The target is a RelE/StbE family addiction module toxin from Parabacteroides, or possibly one domain of it. The binder is an antibody Fv, numbered sequentially along each chain.

Target: MEIIWTDFAKESVLNLLLFIRKCWGDTIAATAWGNIQKDIALLESFPEIGQVYLANKPLDIVIRELVVNKKNKIYYYIRNDKVYIVMAWDTRTNPKTLKRLLLHFFQINNY

Starting design: VH: EVQLVESGGGLVQPGGSLRLSCAASGFTISDYSMHWVRQAPGKGLEWVASISFQAGFSSYADSVKGRFTISADTSKNTAYLQMNSLRAEDTAVYYCARSPQPFDKRSGKMLPSYFDYWGQGTLVTVSS VL: DIQMTQSPSSLSASVGDRVTITCRASQSISSYLAWYQQKPGKAPKLLIYSASTLQSGVPSRFSGSRSGTDFTLTISSLQPEDFATYYCQQSIQFPWTFGQGTKVEIK

Here is the predicted structure of the unmutated complex.
Amino acid sequence: MEIIWTDFAKESVLNLLLFIRKCWGDTIAATAWGNIQKDIALLESFPEIGQVYLANKPLDIVIRELVVNKKNKIYYYIRNDKVYIVMAWDTRTNPKTLKRLLLHFFQINNY
Amino acid sequence: EVQLVESGGGLVQPGGSLRLSCAASGFTISDYSMHWVRQAPGKGLEWVASISFQAGFSSYADSVKGRFTISADTSKNTAYLQMNSLRAEDTAVYYCARSPQPFDKRSGKMLPSYFDYWGQGTLVTVSS
Amino acid sequence: DIQMTQSPSSLSASVGDRVTITCRASQSISSYLAWYQQKPGKAPKLLIYSASTLQSGVPSRFSGSRSGTDFTLTISSLQPEDFATYYCQQSIQFPWTFGQGTKVEIK
């Protein structure tokens, strides 16, 4: 199944890697990047491996979460036989902010 | 035409230092990732270091961490490898290579780090 | 670290032969594998990326395939200019690792 990176997802991953680099240096950031690539690649063959995070019936959207780097998550959904990566998230951040950002993403993209 | 030209190799004693240069033409290095790959005489290929401008970090092989530093001067379109505390085991031809950015601007796809263009290499010999 | 194991280490073949080189990853790398050709005294040249995508300008007699963690480079009809050493490389995570190489000798 094809993997589609949204602009929001690309920005959030790059910001996450910048944060990891500043906190723990280049080696940890490079490892985190490799782990993200490896885990996203699993979605090509196993698109439903991520647990359901949120199902929104009015928008007909099922948002799944994939744990990466133990403390980070990738949020994505499946549509038209494609996997859309929505954002990367640090699990230590406020979960109300997470839900707000995800819903805002779908509102902007006319969902 | 994409071209990569390495320079700065030579003979150096153990514990010495060298700085390799990789002059790029036909493309802007900050639109790609840049890498150093080495090959000891009669041996295979070994990745040494990478710099990702898009991701904002550098990475190193364990054998060179703390001794080698990859850098770039985008105004000169040139990547560098500063090699300190050189050892006999560092004797090799050093190649400069490029790869796509992690996220392709046009397609939005995540691209793997395949080395689509290589320089001709510069020989570094570390010998007493 | 992901280890890449190539086989055979060397082979001899005649012009026109079908040549197959294999590369095994020590863990899943998806399709994040590249193949390179290196002639003596020259830099490596990219042949195939993403396991099976032919690089621009590379002859169609070269092809790549994947089965799980096993990857294959095939030369459908060996030509005199195909005398070289071939390397695989995984590109999913640091450190980027290469196979030890396969030397192809023309009889």

The site spans a strand around target W5 and helical surfaces that include K10, L14, R21, W33 and K38. All structures and outcomes here are computed predictions, not measurements. Each mutant is compared with the template, the best design so far.

## Heavy L111Q

What does glutamine do in place of heavy L111, in CDR-H3?

Prediction: Binding is greatly improved, and this mutant becomes the template. Neither side chain steadily touches the target, but the backbone of heavy S107 gains a hydrogen bond to target K10. The benefit may be indirect, through the loop's shape.

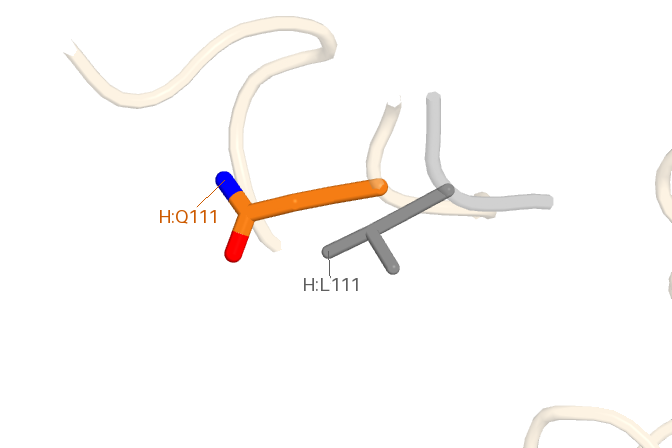
Heavy L111Q, with no target residue near enough to draw; close-ups show old side chains gray, new ones orange and target residues blue. The close-ups each come from a single predicted structure, whose polar contacts are dashed; the discussion ignores those that don't recur across predictions.

## Heavy S107Y

What happens when heavy S107 becomes tyrosine?

Prediction: The mutant scores below the template. The backbone hydrogen bond to target K10 disappears, and tyrosine only grazes that lysine. Its bulk may push the loop out of position.

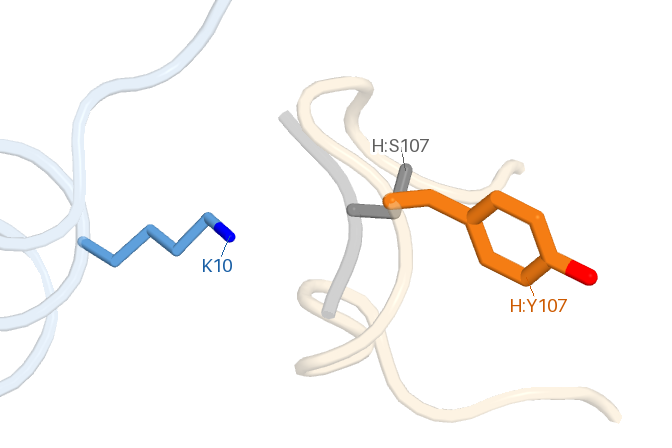
Heavy S107Y with target K10.

## Heavy M110Q

How does glutamine compare with methionine at heavy 110?

Prediction: It makes a much poorer predicted binder. Methionine packs against target W5, W33 and Q37. Glutamine contacts and hydrogen-bonds to I3 and W5 but leaves W33 and Q37, while other heavy-chain contacts with target K10, L14 and D26 are lost. A flexible nonpolar chain probably suits the two tryptophans better.

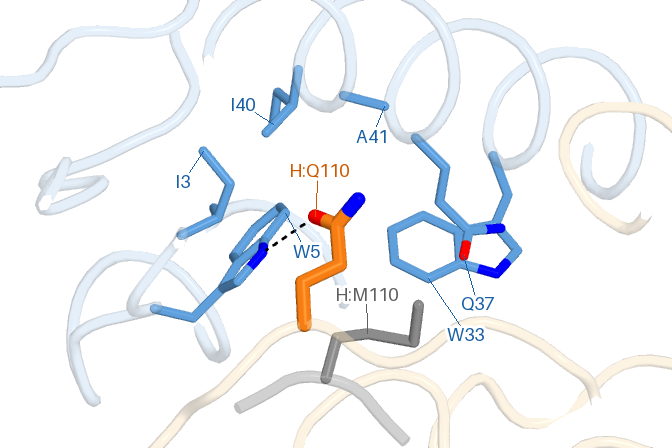
Heavy M110Q with target I3, W5, W33 and Q37.

## Heavy G56P

What follows when proline replaces heavy G56, in CDR-H2?

Prediction: The change is computed to be strongly unfavorable. Glycine's backbone hydrogen-bonds to target R21, whereas the mutant cannot be placed reliably on the target. Proline may forbid a backbone shape the loop needs.

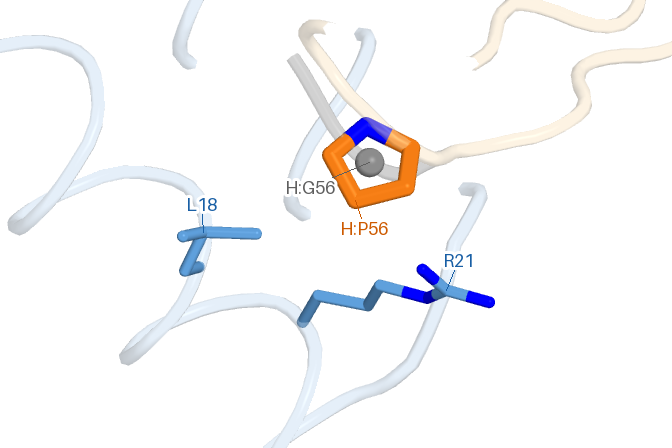
Heavy G56P with target L18 and R21.

## Heavy G56T, P102G and S107A

How do heavy G56T, P102G and S107A fare together?

Prediction: Binding is sharply reduced. The original residues contact target R21, W33 and K10, respectively. The mutant's placement is too uncertain to show what replaces those contacts, and no single mutation can be blamed.

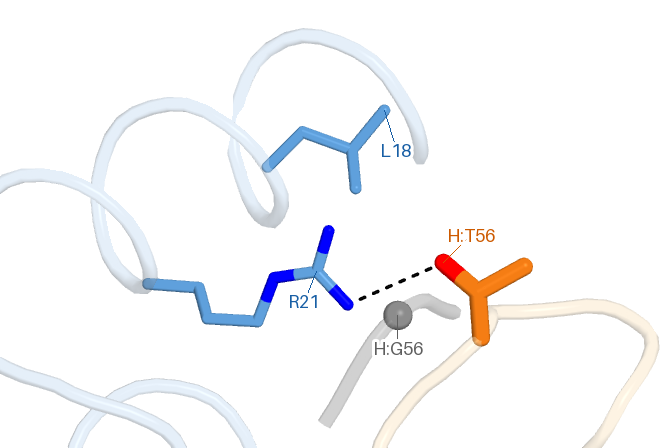
Heavy G56T with target L18 and R21.

## Heavy G108D and light Q93E

What comes of adding two acids, heavy G108D and light Q93E?

Prediction: The pair is favorable, and both enter the template. Heavy D108 keeps the backbone-to-backbone bond with target W5 and adds packing against I4, though it lies near the like-charged E2. Light E93, in CDR-L3, retains contact with target K38 and adds a salt bridge to it. Either mutation could account for the gain.

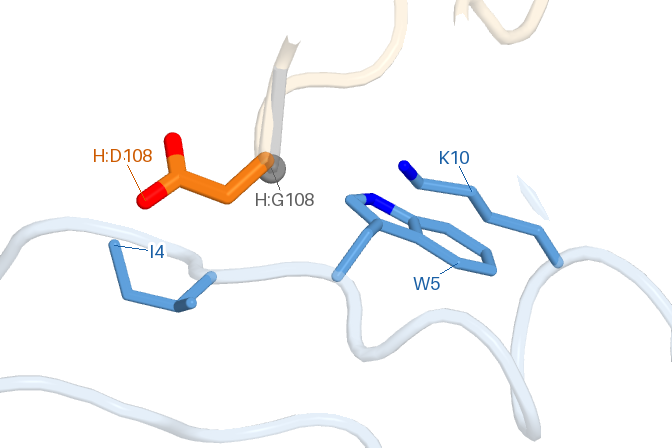
Heavy G108D with target I4, W5 and K10.

## Heavy A55L and Q101E, light W96F

What is the effect of heavy A55L and Q101E with light W96F?

Prediction: This is a better predicted binder, and all three are carried forward. Heavy A55 only brushes target L14 and L17, whereas leucine lies against W33, a natural partner for a nonpolar chain. The other two positions have no steady target contact before or after. Leucine offers a plausible explanation but is not tested alone.

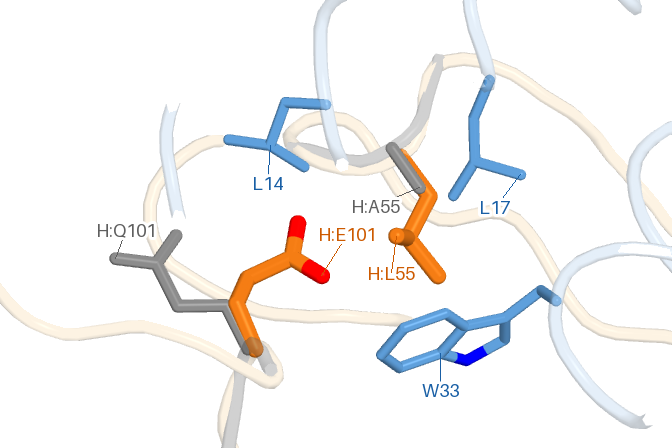
Heavy A55L and Q101E with target L14, L17 and W33.

## Heavy L55V, S58G and P102G

What if three heavy residues shrink, through L55V, S58G and P102G?

Prediction: Binding is reduced. Heavy V55 trades target W33 for L17, L18 and a backbone bond to R21, while G58 keeps the backbone bond to target D26. Heavy G102 scarcely reaches W33, and heavy F57 loses it too. Exposing this tryptophan may be the main cost.

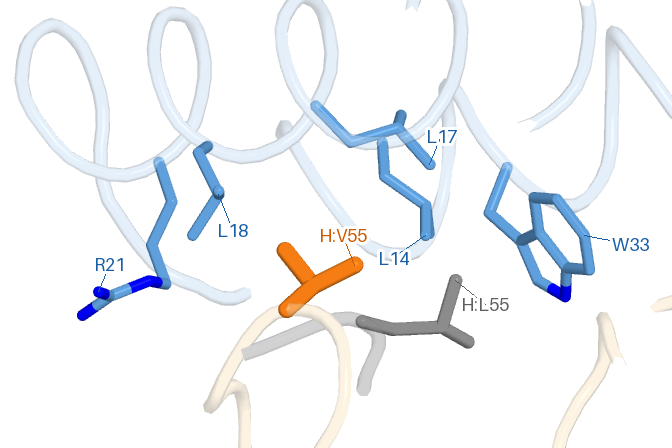
Heavy L55V with target L14, L17, L18, R21 and W33.

## Heavy D108T, K109V and P112S

How does CDR-H3 respond to heavy D108T, K109V and P112S?

Prediction: Binding is essentially unchanged, and the template stays. Threonine preserves the contacts with target I4 and W5. Valine gives up lysine's salt bridge to target E2, and heavy 112 has no steady contact either way. The bridge seems dispensable, unless the other mutations offset its loss.

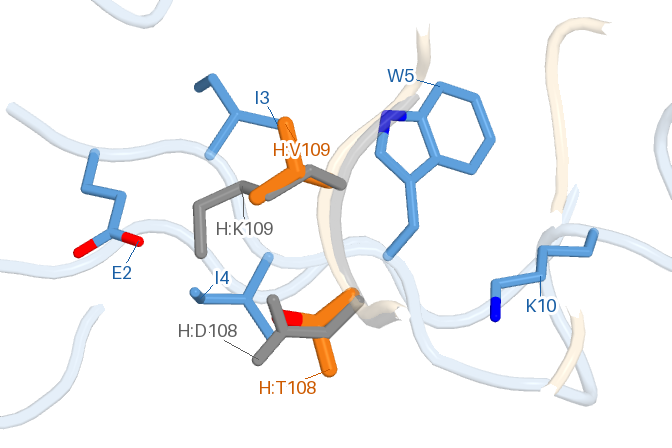
Heavy D108T and K109V with target E2, I4 and W5.

## Heavy F103Y

What does one added hydroxyl do in heavy F103Y?

Prediction: The mutant is a poorer predicted binder. Phenylalanine nestles among target W5, K10, V13, L14 and W33. Tyrosine keeps only K10 and L14 and hydrogen-bonds to E11, while heavy M110 loses target Q37. The hydroxyl appears to draw the ring out of a largely nonpolar pocket.

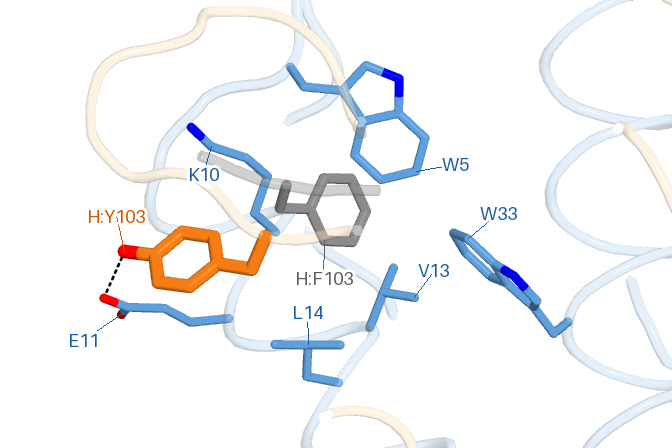
Heavy F103Y with target W5, K10, E11, V13, L14 and W33.

## Light Q27E

What does a negative charge do at light Q27, in CDR-L1?

Prediction: The mutant scores level with the template and is not kept. Glutamate turns a glancing contact with target K38 into a salt bridge. Light E93 already pairs with that lysine in the template, so a second acid may add little.

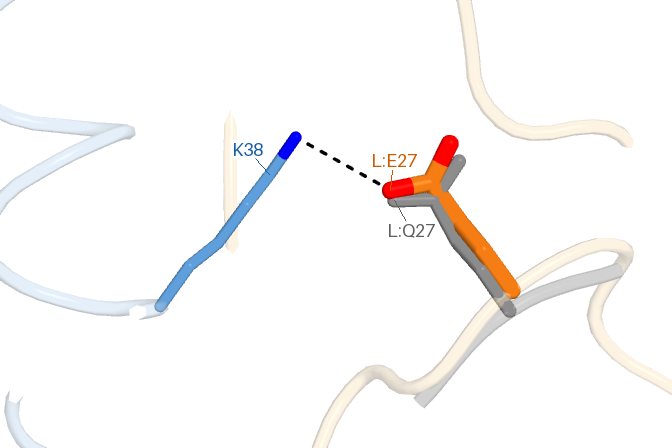
Light Q27E with target K38.

## Heavy S58Y, F103H and D104M

What results from combining heavy S58Y, F103H and D104M?

Prediction: The combination is highly unfavorable. Heavy Y58 loses the backbone bond to target D26, and H103 holds only L14 of phenylalanine's five partners. Heavy M104 retains the backbone bond to target K10. The first two changes are the likelier causes, though neither is isolated.

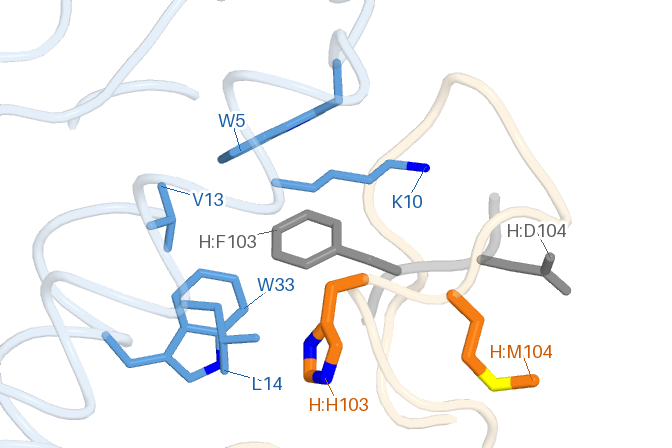
Heavy F103H and D104M with target W5, K10, V13, L14 and W33.

## Heavy L55G, S58I and D108N

Where do heavy L55G, S58I and D108N leave the design?

Prediction: It scores far below the template. Heavy G55 gives up target W33, and I58 loses the backbone bond to D26. Heavy N108 keeps its contacts with target I4 and W5, but heavy F103 slips away from W5. The CDR-H2 losses may be responsible, since tyrosine and isoleucine at 58 both accompany a broken D26 bond, while glycine preserves it.

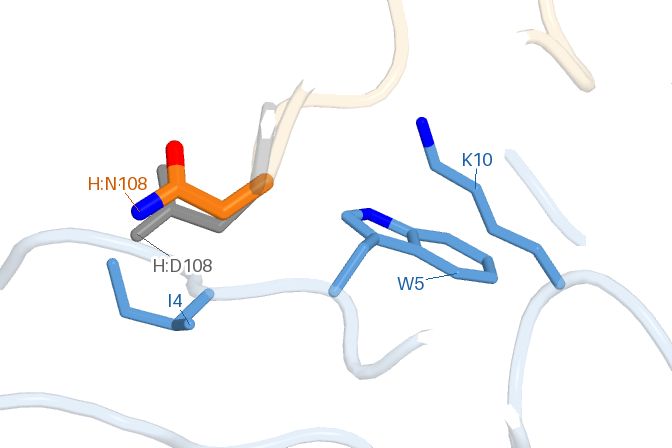
Heavy D108N with target I4, W5 and K10.

## Heavy G56A and F103Y, light S30A

How do heavy G56A and F103Y behave alongside light S30A?

Prediction: Binding is greatly reduced. Heavy A56 keeps the backbone bond to target R21, but Y103 packs only against K10, and light A30 loses serine's hydrogen bond to target E44. F103Y alone is less damaging, so one or both alanines probably add to the cost.

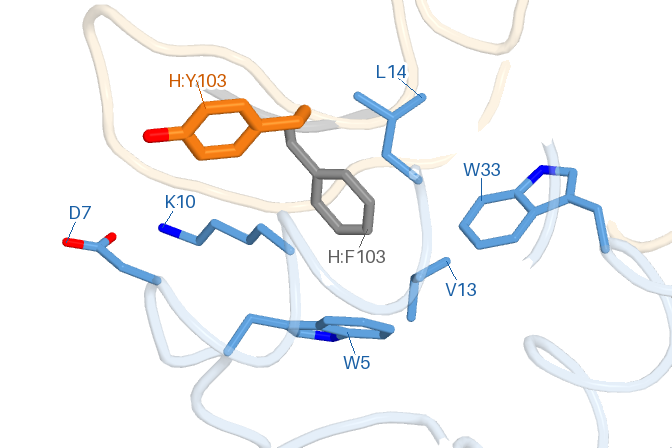
Heavy F103Y with target W5, K10, V13, L14 and W33.

## The resulting design

The best design carries heavy A55L, Q101E, G108D and L111Q with light Q93E and W96F. It is a much better predicted binder than the start, with a confidently modelled interface.

Final design: VH: EVQLVESGGGLVQPGGSLRLSCAASGFTISDYSMHWVRQAPGKGLEWVASISFQLGFSSYADSVKGRFTISADTSKNTAYLQMNSLRAEDTAVYYCARSPEPFDKRSDKMQPSYFDYWGQGTLVTVSS VL: DIQMTQSPSSLSASVGDRVTITCRASQSISSYLAWYQQKPGKAPKLLIYSASTLQSGVPSRFSGSRSGTDFTLTISSLQPEDFATYYCQQSIEFPFTFGQGTKVEIK

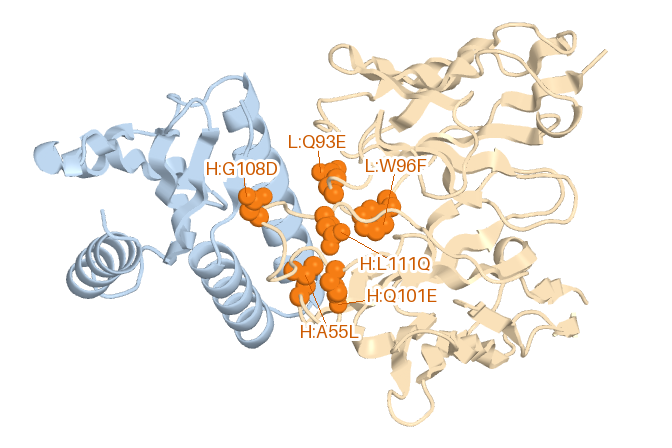
The final complex, with the target pale blue, the binder pale orange and side chains that differ from the start as orange spheres.

## What this target wants

The predictions favor nonpolar cover over target W5, V13, L14 and W33. Phenylalanine at heavy 103 and methionine at 110 have the clearest support, with heavy L55, F57 and P102 also lying against W33.

Around this core, they favor loops that keep their backbone hydrogen bonds: glycine at heavy 56 for target R21, and small residues at heavy 58 and 107 for D26 and K10. Heavy 108 holds its bond to target W5 with several side chains. Glutamine is preferred to leucine at heavy 111, despite making no steady contact.

On the light chain, the best design pairs E93 with target K38 and S30 with E44, but a second acid near K38 brings no predicted gain. The changes to avoid are polar replacements at heavy 103 or 110, proline at 56, and bulky side chains at 58 or 107.